Antibody variants against MazF5 from Mycobacterium tuberculosis

This site on MazF5, a probable endoribonuclease of Mycobacterium tuberculosis, mixes two kinds of chemistry. A tryptophan, prolines and aliphatic side chains lie among arginines, glutamates and exposed loop backbone, so an antibody Fv has to cover greasy surface without leaving polar groups buried and unpaired. All structures here are computed models, and the binding outcomes are predictions drawn from them, not measurements.

Target sequence: MTALPARGEVWWCEMAEIGRRPVVVLSRDAAIPRLRRALVAPCTTTIRGLASEVVLEPGSDPIPRRSAVNLDSVESVSVAVLVNRLGRLADIRMRAICTALEVAVDCSR

Starting Fv: VH: EVQLVQSGAEVKKPGSSVKVSCKASGYSITFDFMHWVRQAPGQGLEWIGEIFAGNGDTKYNQKFKDRATLTVDKSTSTAYMELSSLRSEDTAVYYCARDLMWDKHPDEHVWGQGTLVTVSS VL: DIQMTQSPSSVSASVGDRVTITCKASQSGIIYRAWYQQKPGKSPKLLIYKASGLQSGVPSRFSDSGSGTDFTLTISSLQPEDFATYFCQQHTRYTVTFGGGTKVEIK

This is the structural model for those sequences.
Amino acid sequence: MTALPARGEVWWCEMAEIGRRPVVVLSRDAAIPRLRRALVAPCTTTIRGLASEVVLEPGSDPIPRRSAVNLDSVESVSVAVLVNRLGRLADIRMRAICTALEVAVDCSR
Amino acid sequence: EVQLVQSGAEVKKPGSSVKVSCKASGYSITFDFMHWVRQAPGQGLEWIGEIFAGNGDTKYNQKFKDRATLTVDKSTSTAYMELSSLRSEDTAVYYCARDLMWDKHPDEHVWGQGTLVTVSS
Amino acid sequence: DIQMTQSPSSVSASVGDRVTITCKASQSGIIYRAWYQQKPGKSPKLLIYKASGLQSGVPSRFSDSGSGTDFTLTISSLQPEDFATYFCQQHTRYTVTFGGGTKVEIK
Repeated sequence: MTALPARGEVWWCEMAEIGRRPVVVLSRDAAIPRLRRALVAPCTTTIRGLASEVVLEPGSDPIPRRSAVNLDSVESVSVAVLVNRLGRLADIRMRAICTALEVAVDCSR
Repeated sequence: EVQLVQSGAEVKKPGSSVKVSCKASGYSITFDFMHWVRQAPGQGLEWIGEIFAGNGDTKYNQKFKDRATLTVDKSTSTAYMELSSLRSEDTAVYYCARDLMWDKHPDEHVWGQGTLVTVSS
Repeated sequence: DIQMTQSPSSVSASVGDRVTITCKASQSGIIYRAWYQQKPGKSPKLLIYKASGLQSGVPSRFSDSGSGTDFTLTISSLQPEDFATYFCQQHTRYTVTFGGGTKVEIK
């Protein structure tokens, strides 16, 4: 039985017609087993430099190449499409991700 | 420079085993998938299986499930494919290939140079 | 389980010709697909990885079209360096399958 994804982890996500891409798990841990779904932000190698992005580096982050976590593209996915765990982001990265999410959803209004 | 360098050609007798190595350089093997594919002389490509180096999870073509074993040594950045109970029809070039099925960088979808395995009495 | 039917098995063509290669998967459920080029004595080389919808580093004369189980590689104007064998590939959650290959030869 594969362990459930947890907040701050990076996972390979597999979806039809999309293929494999890394995602960062954003959901609080308690919600994941109840919903059997997770909020995730995709990692993209197309880096636009937006305040709603967080750049990850292969030498310090569990990612195969330099990419941006795209908080404008947050989605809910079934845990079944999270197929392989790459690792867990450091707390400083998750704080940056939360700040980027606040930008993406305009929390300061 | 991303590279996959495979071990040299081998001549084997029927019923024996072969273990082909594939050393990765220029990237960390830990975060992605490695495939093994073979090509018999004059024939097409046949998938053997894949391994996720991070945890050793494998998937096999059912044809090879009982005879093939994929492993990774993360400390040496080396993937291995072992095929047992060799037959003459296993004569082929065996390739390792990096699976980076992620966005826009086909130049990092590299294959090893191939390892010829000849099975003859 | 999943079979790939690639056609034709060979084609004789001249420089400048339009070449079309088709692949048909026996079942739906394809997660992603790709096309490879292989020259004699060399490892296969990735031409098109369709999951991204973009073709980086591949000449614009190569294109992929189709959906579901049927897809096509087109070379719009064949060049001398394009004489090679081409393979389609599909990847499901459980398996990878290659087409039988298409040898593109000089006429």

Numbering runs sequentially along each chain and follows no antibody scheme. Binder residues are marked VH or VL, and unmarked residues belong to the target. Each trial modifies the working design, the best variant so far.

The first trial is VH F31Y + VH F52Y, and by the model's reckoning it binds more strongly than the start. VH Y31, in CDR-H1, lies against P62, I63, P64 and L86 just as the phenylalanine does. VH Y52, in CDR-H2, stays on W12 and N84 but also reaches R85 and hydrogen bonds to its backbone. That bond is a plausible source of the gain, though neither change is tested alone. Both carry forward.

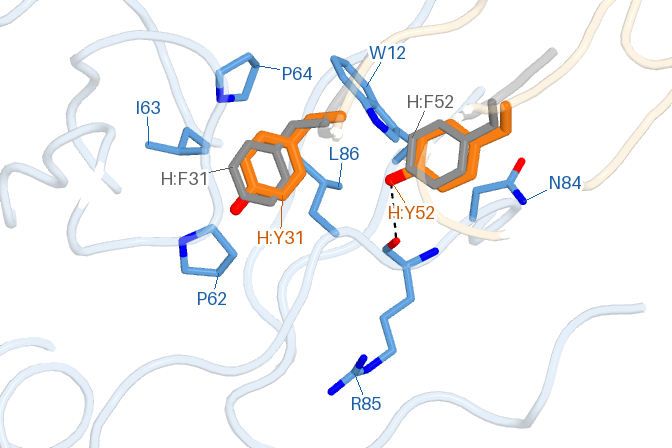
VH F31Y + VH F52Y near W12, P62 to P64 and N84 to L86, with old side chains gray, new ones orange and target residues blue. These views use one predicted model apiece and draw its polar contacts as dashes; the description keeps to bonds found in a majority of the models.

If the binder undergoes VH Y31I + VH E50W, its complex is predicted to form far less readily. The changes remove the ring lying on P62 to P64 and the carboxylate paired with R20. Either loss could matter, but the variant cannot be placed reliably on the target, so its contacts are unknown. It is set aside.

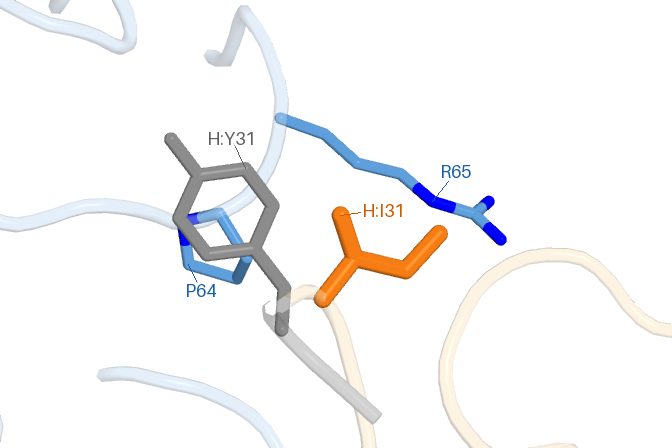
VH Y31I near P64 and R65, with the old binder laid onto the new pose.

What VH D103W + VL I30L does to predicted binding is weaken it. In CDR-H3, VH D103 forms a salt bridge with R65, whereas tryptophan rests against T45, P64 and R65 with no charge to offer. VL L30 preserves the backbone hydrogen bond to E17. The extra packing may not repay the lost ion pair, and neither change is kept.

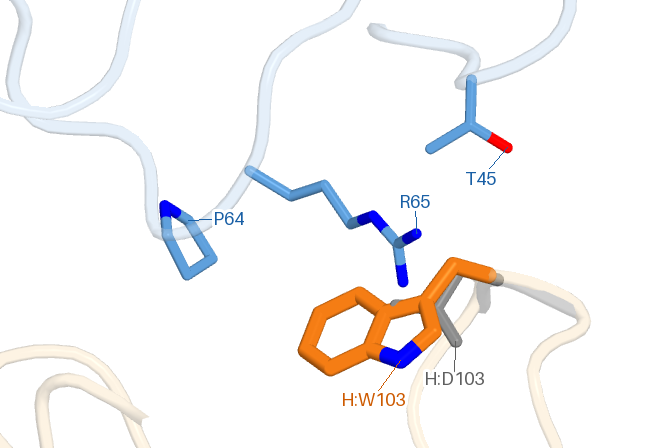
VH D103W beside T45, P64 and R65.

The VH M101L + VH H105G variant is modelled as about as good a binder as the working design. The leucine holds on to W12 but loses P64, and the glycine gives up the histidine's hydrogen bond and packing with R65. New contacts elsewhere, including a salt bridge from VH K59 to E14, may compensate. The working design stands.

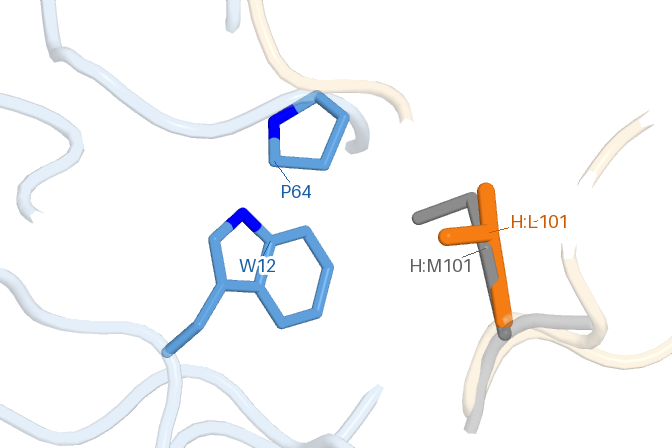
VH M101L beside W12 and P64.

With VH N55S + VH D99M, the complex is expected to form more readily. VH residue 55 only grazes N84 in either form, and the methionine abandons a salt bridge to R20 without finding a lasting partner. These local contacts do not explain the gain, although elsewhere VH W102 adds packing with I63 and R65. Both changes join the working design.

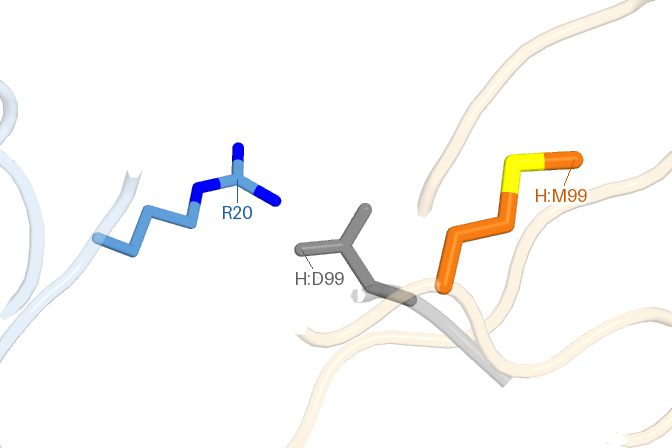
VH D99M near R20.

The next trial, VH D57N + VH E108D, leaves computed binding about as it is. The asparagine turns a glancing contact with N84 into a hydrogen bond, and the shorter acid still pairs with R65. Meanwhile VH H105 loses its hydrogen bond to R65, so the exchange may be roughly even. Neither change is adopted.

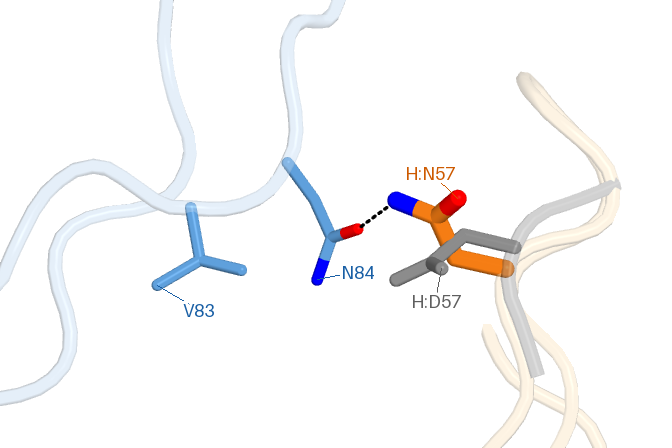
VH D57N beside V83 and N84.

By the model's reckoning, VH W102Y + VL I31R gives a weaker binder. VH W102 nestles among W12, R21, P22, C43, T45, I63 to R65 and S67, and hydrogen bonds to the backbone of C43. Tyrosine bonds to S67 instead and loses C43 and I63. In CDR-L1, VL I31 lies on M15 and G19 and pairs its backbone with E17 to G19, all of which arginine trades for a bond to the backbone of E14. Either disruption could account for the result, and the pair is dropped.

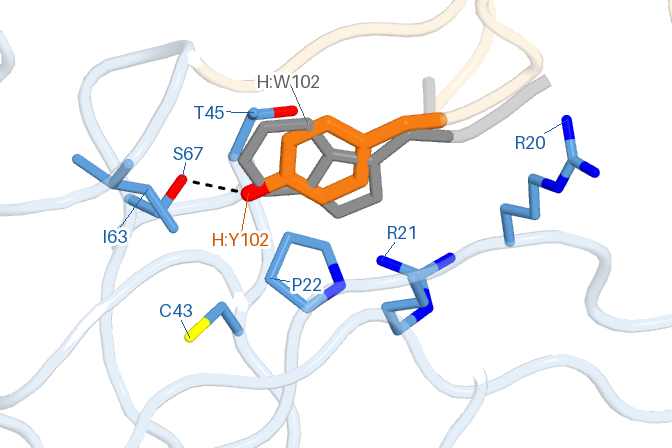
VH W102Y among R20 to P22, C43, T45, I63 and S67.

If the binder takes VH G54L + VH P106D, its complex is predicted to form slightly more readily. Leucine reaches L86, where glycine has no side chain to contribute. VH residue 106 has no persistent target contact before or after, but its neighbour VH D107 gains a salt bridge to R65. The small benefit could come from hydrophobic contact, an adjusted CDR-H3 loop or both. These changes carry forward.

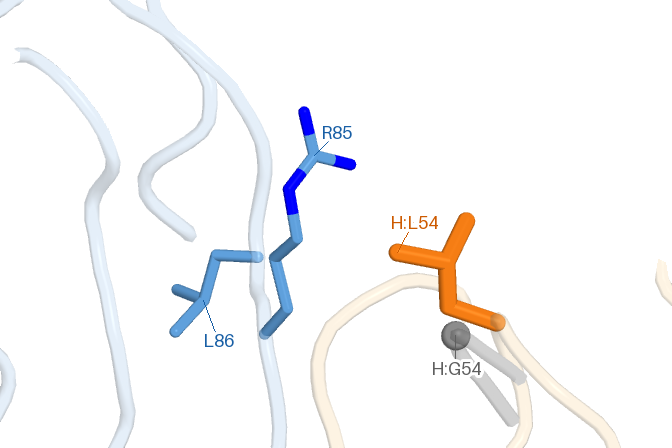
VH G54L beside R85 and L86.

What VH S55N + VL A51R does to modelled binding is leave it much the same. Neither serine nor the restored asparagine engages the target, and the arginine in CDR-L2 finds no regular partner where alanine brushes E17. This suggests that VH S55 matters little in this background. The working design is unchanged.

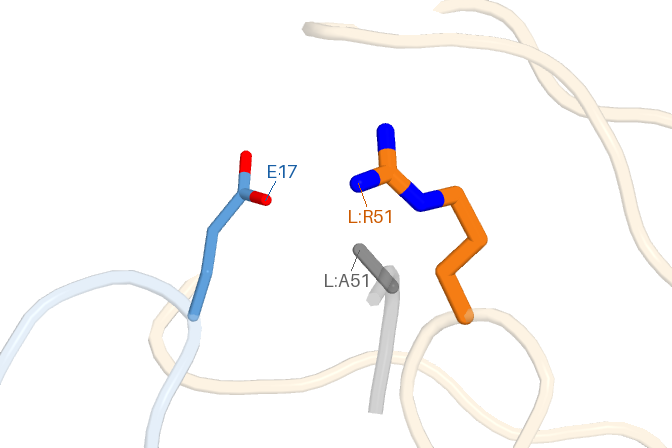
VL A51R near E17.

The VH D107Y + VL A51R variant is, by the model's estimate, on a par with the working design. This time VL R51 lies against E17 and I18 and hydrogen bonds to the backbone of I18, while the tyrosine forfeits the salt bridge to R65. Gain and loss may cancel, or both may be small. Neither change is retained.

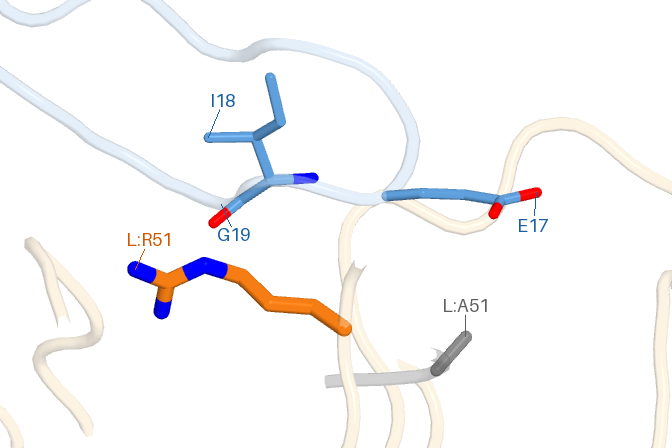
VL A51R beside E17, I18 and G19.

After VH M99D + VL I30A, the complex is expected to form about as readily. Aspartate recovers its salt bridge with R20, and alanine keeps the backbone bond to E17, which needs no particular side chain. Since reversing VH D99M carries no evident cost here, the earlier gain cannot be assigned to methionine alone. The working design stays.

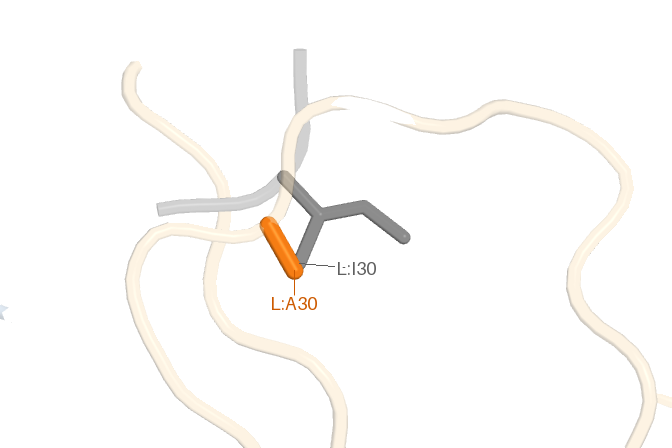
VL I30A, with no target residue close enough to be drawn.

Introducing VH Y31M + VH D103Y leaves predicted binding about where it is. Methionine covers the same P62, I63, P64 and L86 patch and keeps the backbone bond to W12, so a ring seems dispensable there. VH Y103 still touches T45 but exchanges the aspartate's hydrogen bonds with it for packing and a hydrogen bond with R65. The pair is not taken up.

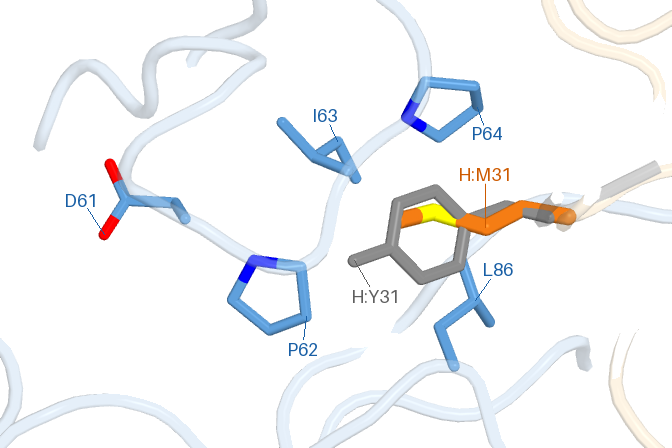
VH Y31M against D61 to P64 and L86.

The model rates VL Y32H + VL K50R about equal to the working design. Where lysine just reaches I18, arginine lies along E17 and I18, engaging both the charge and the backbone of E17. Histidine, however, has less contact with G19 than tyrosine does, and VL I31 loses its backbone bond to I18. The hold on this loop seems merely redistributed, and neither change is kept.

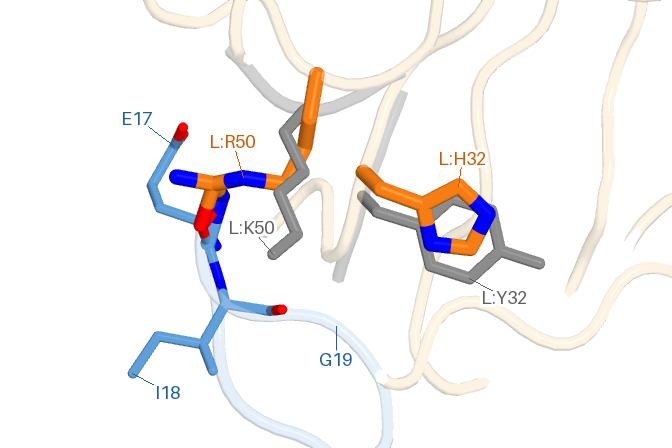
VL Y32H + VL K50R around E17, I18 and G19.

If the binder undergoes VH L100V + VL I30K, the modelled complex forms about as readily as before. The shorter valine nearly loses W12, while lysine adds a salt bridge to E17 on top of the backbone bond. An ion pair competing with water often yields little, and here it may only offset the lost packing. The working design holds.

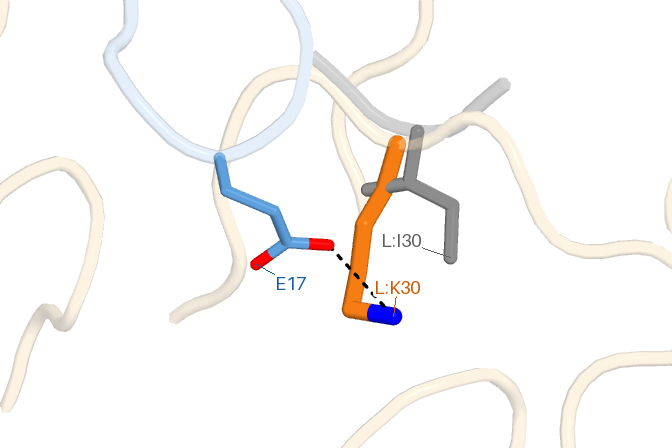
VL I30K beside E17.

The computed effect of VH M101W + VH E108D is to leave binding essentially as is. Tryptophan settles against G19 and R20, which methionine only skims. VH D108 forms a salt bridge with R65 as VH D107 loses its own, so the arginine appears simply to switch partners. These changes are left behind.

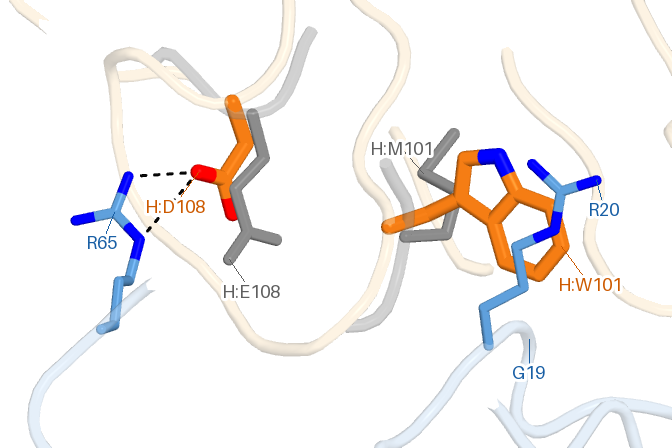
VH M101W + VH E108D with G19, R20 and R65.

By the model's reckoning, VL I30S + VL R93L binds about as well as the working design. Serine keeps the backbone bond to E17 and adds another hydrogen bond to that residue. In CDR-L3, leucine gives up the arginine's bond to the backbone of A80 and leans on E14. Both positions look permissive, and the working design remains.

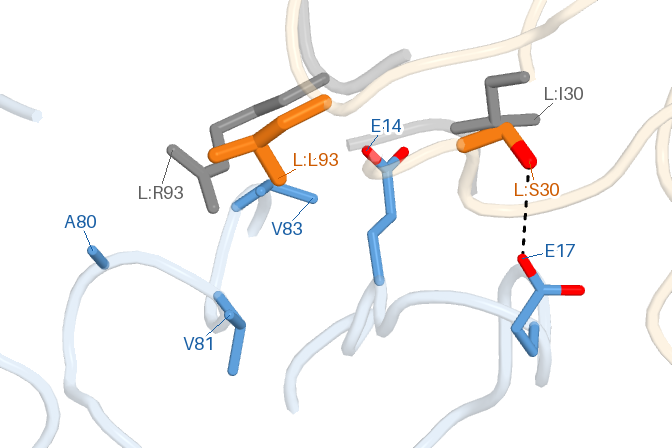
VL I30S + VL R93L with E14, E17, A80, V81 and V83.

With VH Y31L + VH W102V, the complex is predicted to form less readily. Leucine reproduces the tyrosine's contacts, but valine loses all of the tryptophan's packing and its bond to C43, making only a backbone hydrogen bond to R21. The vacated pocket is the likelier cause, in line with the earlier tyrosine variant at that position, though both trials include a second change. The variant is discarded.

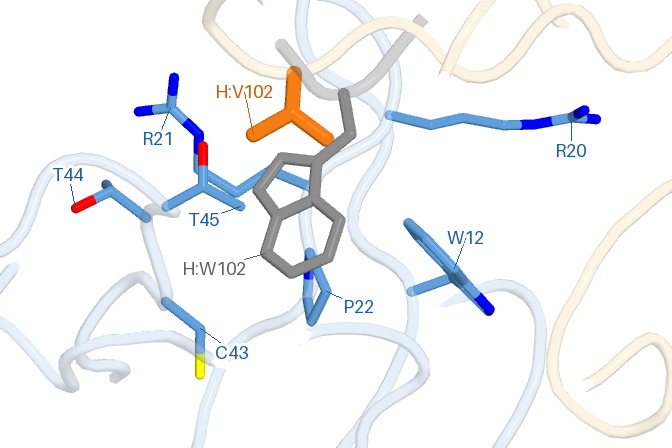
VH W102V among W12, R20 to P22 and C43 to T45.

What VL I31Q + VL H91A does to predicted binding is leave it about the same. Glutamine loses the isoleucine's packing and its bond to G19, but keeps the backbone pairing with E17 and I18 and adds a bond to the backbone of A16. Alanine removes only marginal contacts with E14 and R20. Set beside VL I31R, this hints that backbone pairing counts for more than the isoleucine side chain. Neither change carries forward.

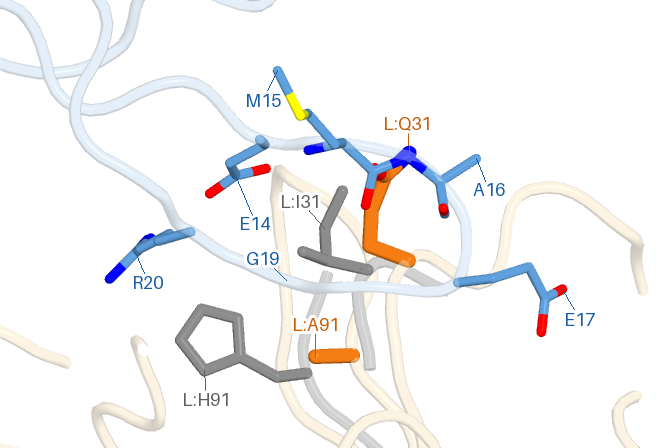
VL I31Q + VL H91A near E14 to E17, G19 and R20.

The best design overall is therefore VH F31Y + VH F52Y + VH G54L + VH N55S + VH D99M + VH P106D, with VL unchanged. It is predicted to bind far better than the start, and its interface is modelled with confidence.

Final Fv: VH: EVQLVQSGAEVKKPGSSVKVSCKASGYSITYDFMHWVRQAPGQGLEWIGEIYALSGDTKYNQKFKDRATLTVDKSTSTAYMELSSLRSEDTAVYYCARMLMWDKHDDEHVWGQGTLVTVSS VL: DIQMTQSPSSVSASVGDRVTITCKASQSGIIYRAWYQQKPGKSPKLLIYKASGLQSGVPSRFSDSGSGTDFTLTISSLQPEDFATYFCQQHTRYTVTFGGGTKVEIK

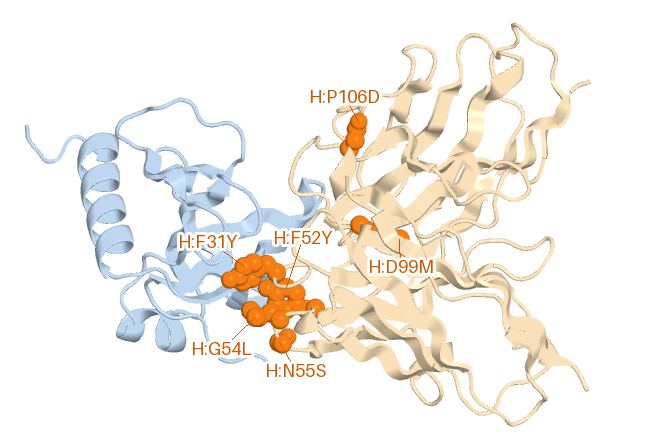
The whole final complex, with the target pale blue, the binder pale orange and side chains that differ from the start as orange spheres.

The predictions favor an interface built around tryptophan at VH 102, whose large ring fills the pocket lined by W12, P22, T45 and P64 while bonding to the backbone of C43. Beside it, VH 31 suits a sizeable hydrophobic or aromatic side chain over P62 to P64 and L86. Tyrosine at VH 52 combines packing on W12 with a bond to the backbone of R85, and leucine at VH 54 may add a little at L86. Glutamate at VH 50 answers R20, and an acid in CDR-H3 commonly pairs with R65, though its position can vary. VL appears to contribute mainly backbone pairing between VL 31 and the E17 to G19 stretch, with considerable freedom of side chain at VL 30.

The predictions disfavor the variants that shrink VH W102, the one that combines tryptophan at VH 50 with isoleucine at VH 31, and the one that combines tryptophan at VH 103 with leucine at VL 30. Arginine at VL 31 is also suspect, since the backbone pairing disappears with it. Because the changes come in pairs, these assignments remain inferences. Extra salt bridges and hydrogen bonds around E17 bring no clear predicted gain, so the priority is to keep the tryptophan pocket filled, the hydrophobic patch covered and the target's exposed backbone paired.